Fitting a minibinder to a Thiotrichales peroxidase

The surface this binder covers on a peroxidase from Thiotrichales consists of a short strand and the loops around it. It offers an exposed backbone edge, a patch of tyrosine, leucine and valine, and several acidic side chains.

The target sequence: MTKIPKYQQGILENLPSSAIYLFFVLENKSKLNEVMQTLRQLIDGQSTVIGLGEALMHKAELKSDFKAYTPTIKQQKLAPKTHCDLVLWLRDNDQGMLMHKARQMIAIASDAFKCTDISRACTYLTYVEDGKMVDHDLSGFEDGTENPKGDEQFNTAIIVSDDKYLDGSSFWTIQKWQHDFAWLDKASQQAKEEIIGRSLDDNREFEDNKPFAHVKRTAQESFEPEAFMWRRSMPWINDRLEGGLMFSCFATSFYPFEAQFLRMTGEEDGIVDGLFKFSKIVSTQFLWCPPFVKGKLVLPKFE

The starting 79-residue minibinder: MSVKKLVRRLARAFARRGYAAEVLRNDDGDADGVRAQIYEFTVLVHVSPGTVEPEVVNEPADERLLRELEAVILEAERR

Predicted structure:
Amino acid sequence: MTKIPKYQQGILENLPSSAIYLFFVLENKSKLNEVMQTLRQLIDGQSTVIGLGEALMHKAELKSDFKAYTPTIKQQKLAPKTHCDLVLWLRDNDQGMLMHKARQMIAIASDAFKCTDISRACTYLTYVEDGKMVDHDLSGFEDGTENPKGDEQFNTAIIVSDDKYLDGSSFWTIQKWQHDFAWLDKASQQAKEEIIGRSLDDNREFEDNKPFAHVKRTAQESFEPEAFMWRRSMPWINDRLEGGLMFSCFATSFYPFEAQFLRMTGEEDGIVDGLFKFSKIVSTQFLWCPPFVKGKLVLPKFE
Amino acid sequence: MSVKKLVRRLARAFARRGYAAEVLRNDDGDADGVRAQIYEFTVLVHVSPGTVEPEVVNEPADERLLRELEAVILEAERR
Repeated sequence: MTKIPKYQQGILENLPSSAIYLFFVLENKSKLNEVMQTLRQLIDGQSTVIGLGEALMHKAELKSDFKAYTPTIKQQKLAPKTHCDLVLWLRDNDQGMLMHKARQMIAIASDAFKCTDISRACTYLTYVEDGKMVDHDLSGFEDGTENPKGDEQFNTAIIVSDDKYLDGSSFWTIQKWQHDFAWLDKASQQAKEEIIGRSLDDNREFEDNKPFAHVKRTAQESFEPEAFMWRRSMPWINDRLEGGLMFSCFATSFYPFEAQFLRMTGEEDGIVDGLFKFSKIVSTQFLWCPPFVKGKLVLPKFE
Repeated sequence: MSVKKLVRRLARAFARRGYAAEVLRNDDGDADGVRAQIYEFTVLVHVSPGTVEPEVVNEPADERLLRELEAVILEAERR
């Protein structure tokens, strides 16, 4: 018997060629349940993926232990805290459709939520290899090389539980990185390759990497327990030609992100990830993606 | 330049122009070509040491296609 999907399908689908991220903060609690009910009816979990922040989840009547997994960020100079209650990831290859949908979602949410950031995202230099999309960060390096494959995509990203509010849900981390393109433009290929730990031309991992090489700092199998995540990151760019990577991952807990990030900031061993030589973190969001069952989000009531 | 590096450069050169591209492998699993869609044409670009050989598989090639293929190949080989 084919299992009916109980999750937001957009989490596991191929990346769209373009997207918009909408970030919101709650401003009017008296309208919260009304707006969330409207969003429940409109959001399909596929062309729009929704995630809820910790503060909003504290208002929810859930049995889940969501807040027990909130990561601790100790290096606030490297990762500024930003408040966010709701994120919508709008996914469509048609940028015009994204513009209309973004306006509609902001208007619908406005009775309860204020939109605090709008980030336009895209894929870059996409081609197919071994039946999968190969995508690139704006630095030119491949992104997502070590993503889970086959059935492990679901197992990594989607919670299976007896609790109907957890079954089919996911924990979602979004971290906006802004690149120093002046540095990237001037740096030699070798300097960039040393930071990443891979060849720019064929993505081969070097055997003799520097301790700060990103591939060494985030090697998923080197953590105990192992720190696998389902990566859905996309390049972003704005009207001033600033841009970088919207890091985005899904997992059954925040542990895989927390473990990798603690090593990247040097908190484990004093060695800071080489990515910080050309990029900086603008914001970090920890979110919960509700299940999607029989055409509707599974949302709690909020107090 | 190795075959693997040139194959990936070709795939990126096609992608940079908005053409669908797919890396092809030989029986040993080594990357040795690219399949691309340019206009109505399906093109296989075969790569071996010292050789890049485009083949148009579904329509007779025209001058527009041949100029575009030459540009892609020259870009990929420049390094």

The binder's first strand pairs with target V128, while its first helix runs across target L125, Y127, D201 and D202. All structures and binding effects here are computed, and none has been tested by experiment. Each round modifies the best design so far.

Round 1. K5R, R12F and R25F come together. Binder K5 rests against target D201 and D202, R12 touches Y127 and H136 and bonds to D201, and R25 forms salt bridges with E129 and D130. The result is a poorer predicted binder. It has no reliable pose, possibly because two charges facing acidic residues are gone.

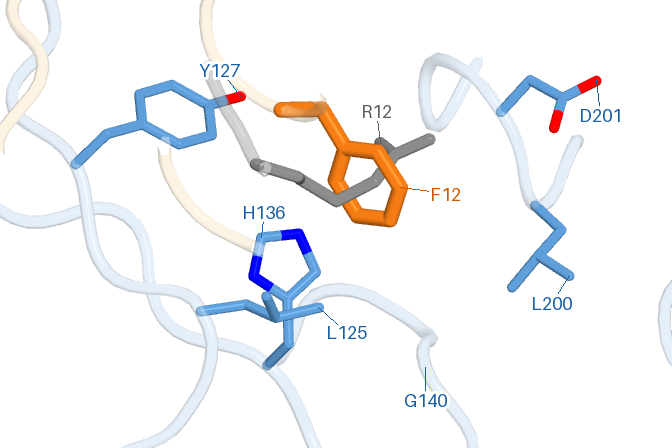
R12F, with the old side chain gray, the new one orange, and target residues including Y127, H136 and D201 blue. Only one of the repeated predictions is pictured each time, with dashes for its possible hydrogen bonds; some don't hold up in repeat predictions, and the text doesn't count them.

Round 2. A21I alters a strand residue whose backbone hydrogen-bonds to target V128. The substitution is predicted to be harmful. The binder's placement becomes uncertain, and branched isoleucine may crowd the paired strands.

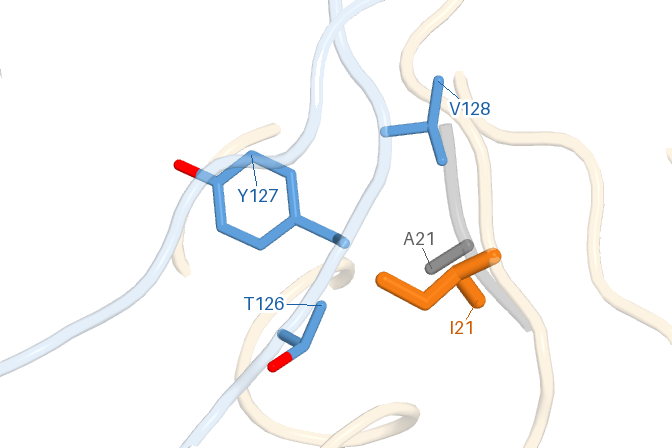
A21I beside target T126, Y127 and V128.

Round 3. A11W enlarges a helix alanine that lies against target Y127. By the score, this design is far inferior. No dependable pose emerges, suggesting that the spot has too little room for tryptophan.

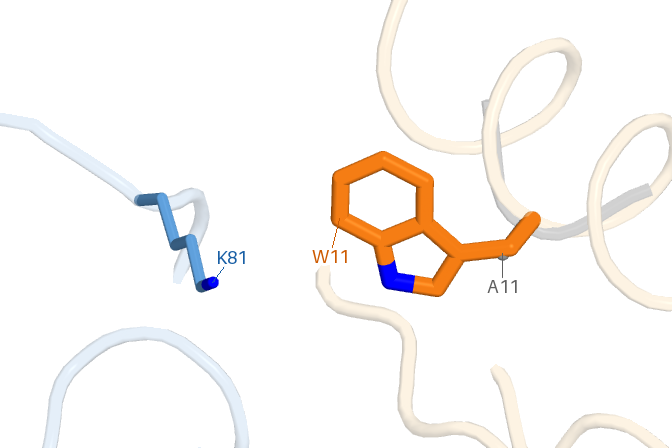
A11W with target K81, the old binder laid onto the new pose.

Round 4. A31R changes a loop residue with no lasting target contact. It is predicted to be helpful and is carried forward. R31 forms a salt bridge with target E129, the likely source of the gain. Binder R8 meanwhile leaves E129 and picks up contacts with target L200 and D201.

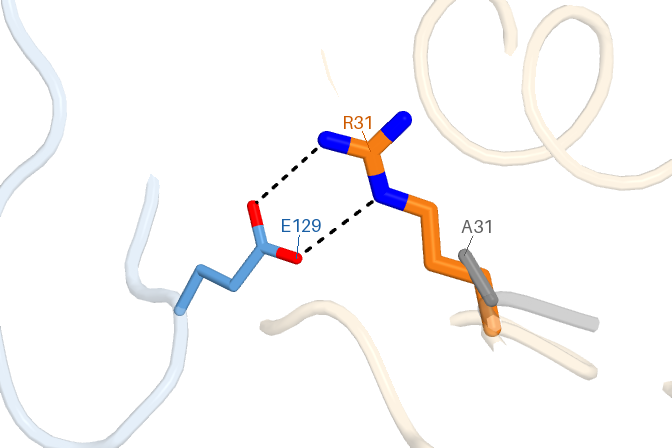
A31R and target E129.

Round 5. R8H, R9E and A11G all fall in the first helix. R8 contacts target E142 and L200 through D202, R9 pairs with D201, and A11 touches Y127. This makes a much poorer predicted binder, with no trustworthy pose. Glutamate may repel D201, histidine may give up a salt bridge, and glycine may loosen the helix, but their effects cannot be separated.

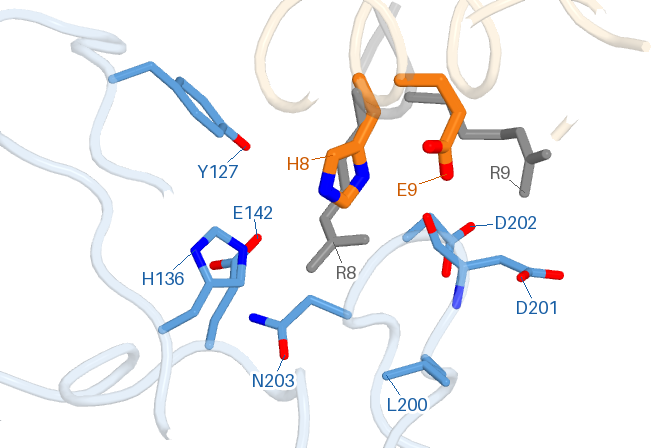
R8H and R9E among target residues including E142, D201 and D202.

Round 6. R25Y replaces the strand arginine that bridges to target E129 and D130. The variant is inferior by the score. Tyrosine touches both acids and hydrogen-bonds to E129, but a neutral ring probably cannot replace the charge attraction.

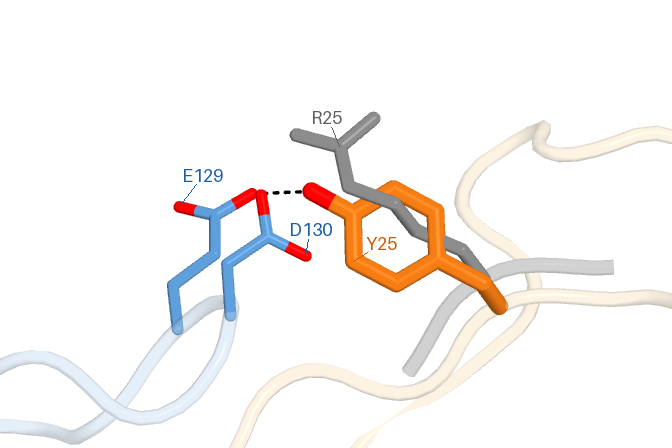
R25Y with target E129 and D130.

Round 7. K5Y, E22Y and V23W add three aromatics. K5 lies against target D201 and D202, E22 against V128, and V23 against Y127 and E129 while bonding to the V128 backbone. The combination is predicted to be very harmful. The binder cannot be placed with confidence, perhaps because of the added bulk.

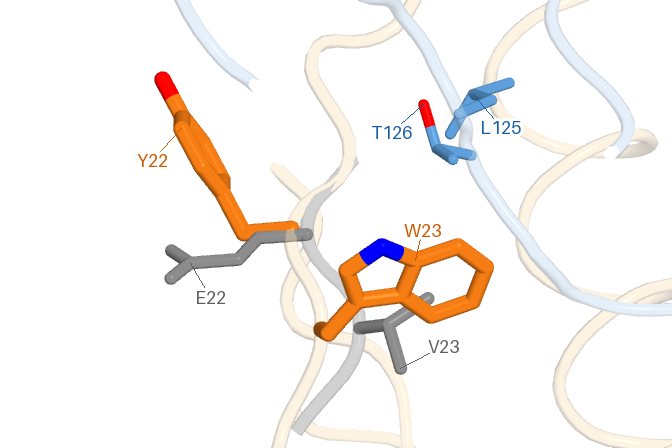
V23W and E22Y with target L125 and T126, the old binder laid onto the new pose.

Round 8. K4T shortens a helix residue that has no consistent target contact. It is predicted to be harmless but brings no gain, so it is not kept. Threonine only grazes target D202, which may be too little to matter.

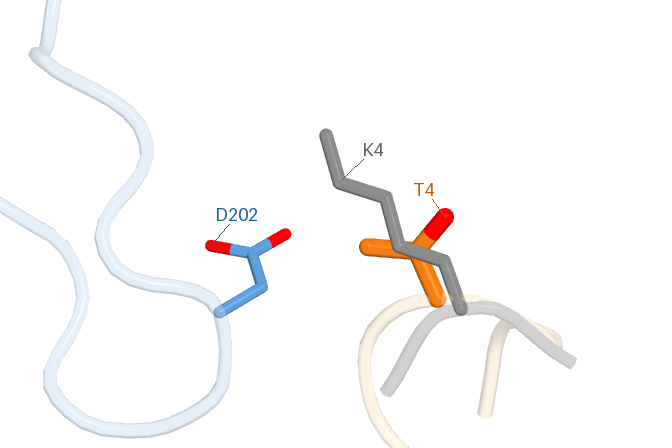
K4T near target D202.

Round 9. K4T returns with R8K and D32N. Of the old residues, only R8 steadily engages the target, pairing with E142, touching D202 and bonding to the L200 and D201 backbone. The design is far superior by the score, and all three substitutions stay. K8 forms salt bridges with both E129 and E142 and hydrogen-bonds to Y127. T4 settles against D202, binder R12 gains contact with L125 and D201, and N32, on the second strand, remains off the interface. Lysine may fit better between the two acids, though this round does not isolate it.

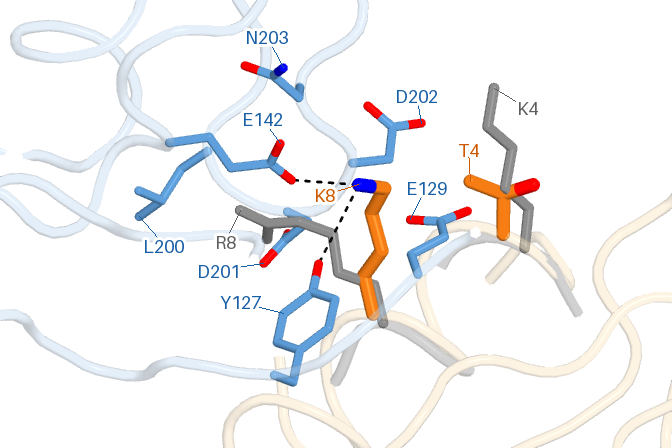
R8K and K4T with target residues including Y127, E129, E142 and D202.

Round 10. R25G removes the side chain that pairs with target E129 and D130. A poorer predicted binder results. Glycine makes no lasting contact, and although binder R31 now also reaches D130, that apparently fails to cover the lost charge. Glycine may also weaken the strand.

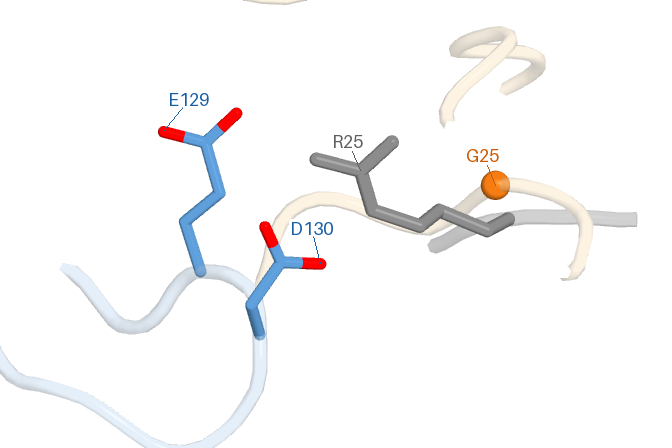
R25G with target E129 and D130.

Round 11. K5A trims the helix lysine lying against target D201 and D202. This gives a better predicted binder, which becomes the best design so far. Alanine still touches D201, while binder R12 loses its salt bridge there. The contacts do not explain the gain, though alanine's preference for helices could contribute.

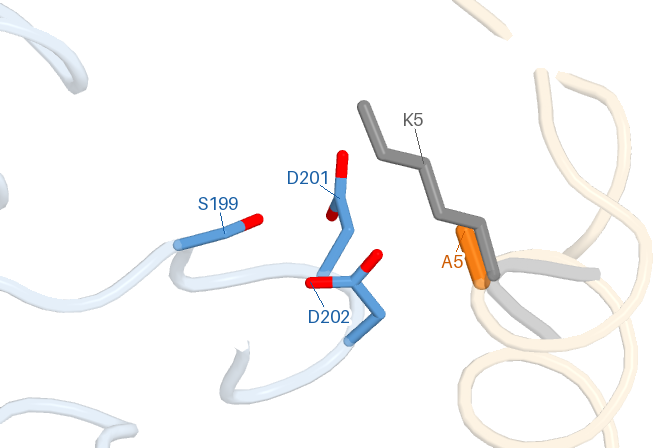
K5A beside target S199, D201 and D202.

Round 12. V23I adds one carbon to the strand valine that touches target Y127 and E129 and bonds to V128. The design is about level by the score, and valine stays. Isoleucine keeps those contacts. Binder K8 loses its bonds to Y127 and E129 as R12 regains its D201 salt bridge, changes that may offset each other.

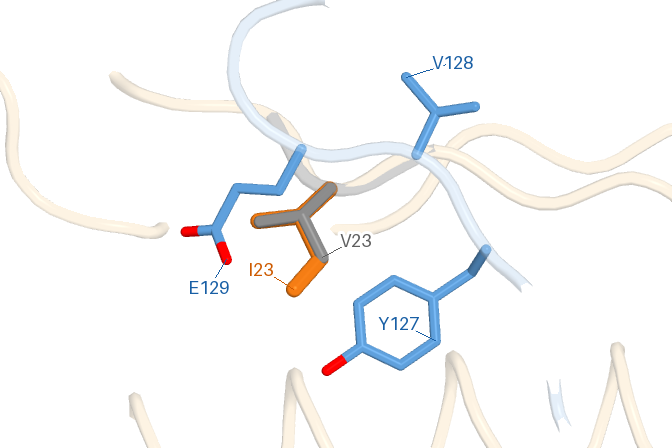
V23I against target Y127, V128 and E129.

Round 13. R31P replaces the loop arginine paired with target E129. The change is predicted to be harmful. Proline has no stable target contact, which supports the idea that the salt bridge from round 4 is useful. It may also distort the loop.

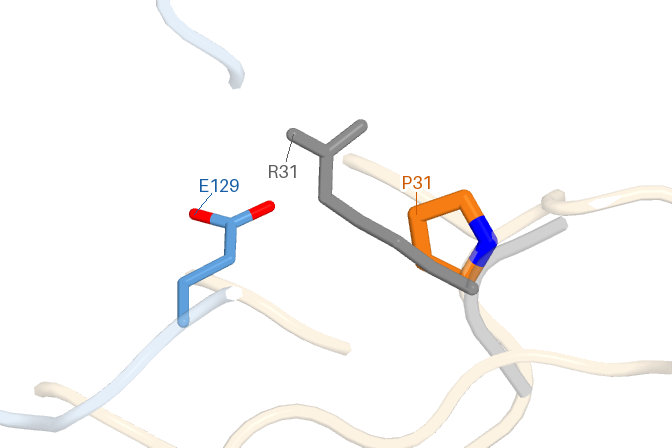
R31P and target E129.

Round 14. R79H alters the binder's last residue, which forms a salt bridge with target D201. Predicted to be harmless but no better, it is not adopted. Histidine lets go of the target, while binder R12 recovers its own bridge to D201, perhaps compensating.

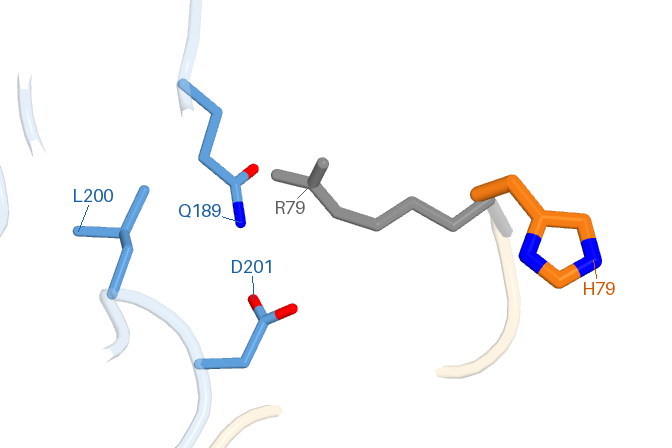
R79H with target Q189, L200 and D201.

Round 15. V23W now comes alone, at the valine that meets target Y127, V128 and E129. It yields a far poorer predicted binder. Tryptophan keeps the backbone bond and the E129 contact but no longer rests on Y127, and binder R31 loses its bridge to E129. The large ring probably fits badly where valine and isoleucine are tolerated.

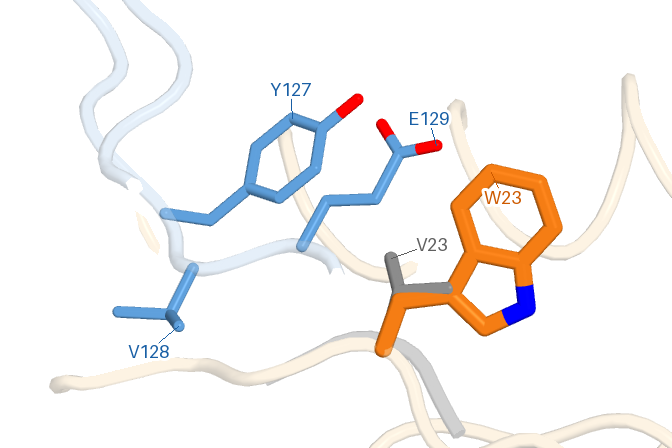
V23W against target Y127, V128 and E129.

Round 16. R9K, E22L and R79G change two arginines paired with target D201 and a glutamate touching V128. By the score, the variant is inferior. K9 and L22 preserve their contacts, G79 has none, and binder K8 loses its hydrogen bond to Y127. Weaker attraction around D201 is plausible, but no single substitution can be blamed.

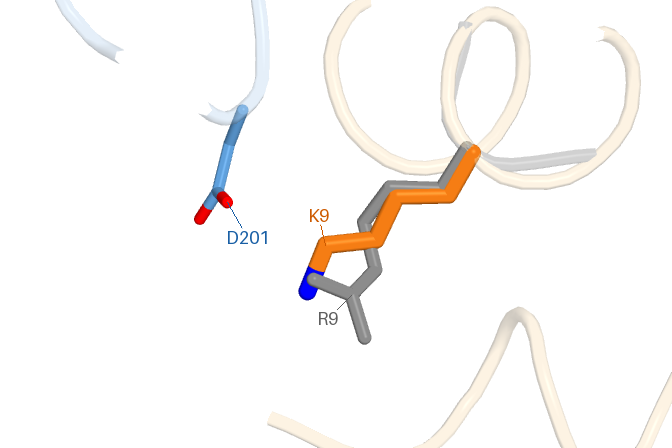
R9K and target D201.

Round 17. T4K, K8R and V23I are combined. T4 touches target D202, K8 bonds to Y127, E129 and E142, and V23 sits along the target strand. Together they are predicted to be very harmful. R8 turns toward H136 and the L200 and D201 backbone, losing both salt bridges, while K4 only brushes D202 and I23 keeps valine's contacts. Since V23I alone changes little and N32 is still present, the T4 and K8 pair probably accounts for much of the gain in round 9.

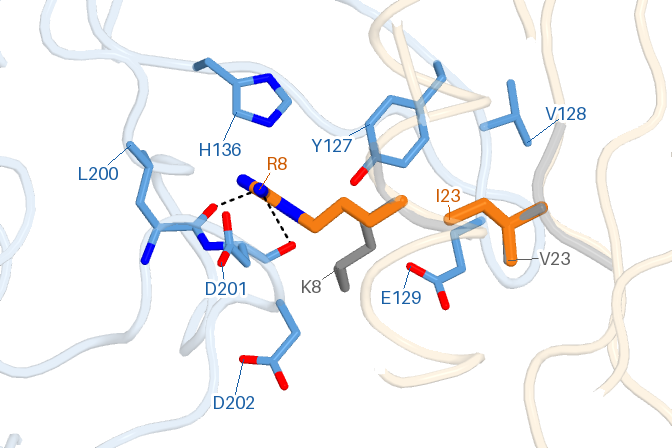
K8R and V23I with target residues including Y127, E129, H136 and D201.

The best design overall comes from round 11 and carries K4T, K5A, R8K, A31R and D32N. It is a far better predicted binder than the start, with a confidently modeled interface.

Its sequence: MSVTALVKRLARAFARRGYAAEVLRNDDGDRNGVRAQIYEFTVLVHVSPGTVEPEVVNEPADERLLRELEAVILEAERR

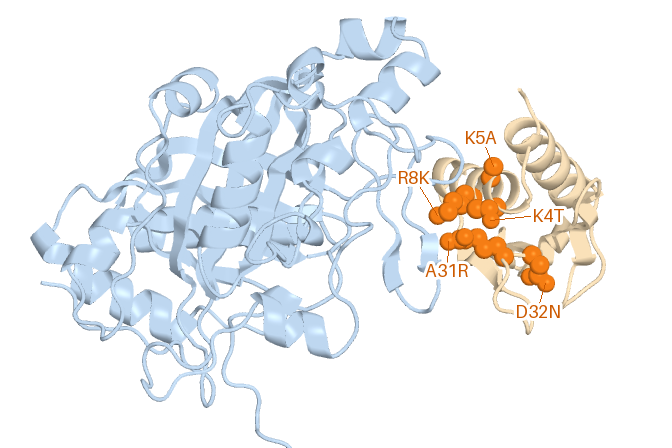
The final complex, with the target pale blue, the binder pale orange, and side chains that differ from the start as orange spheres.

For this target, the predictions favor a paired strand surrounded by well-placed positive charges. Binder positions 21 and 23 hydrogen-bond to the backbone of target V128. Lysine at 8, alongside threonine at 4, reaches target E129 and E142, and arginines at 25 and 31 together cover E129 and D130. Binder R9 pairs with target D201, while R12, A15 and R16 cover the patch around L125. Charge is not needed everywhere: alanine is preferred to lysine at 5, and histidine is tolerated at 79.

Close to the target strand, the models favor compact binder side chains, with alanine at 11 and 21 and valine or isoleucine at 23. They argue against tryptophan at 11 or 23, isoleucine at 21, and giving up the arginines at 25 and 31.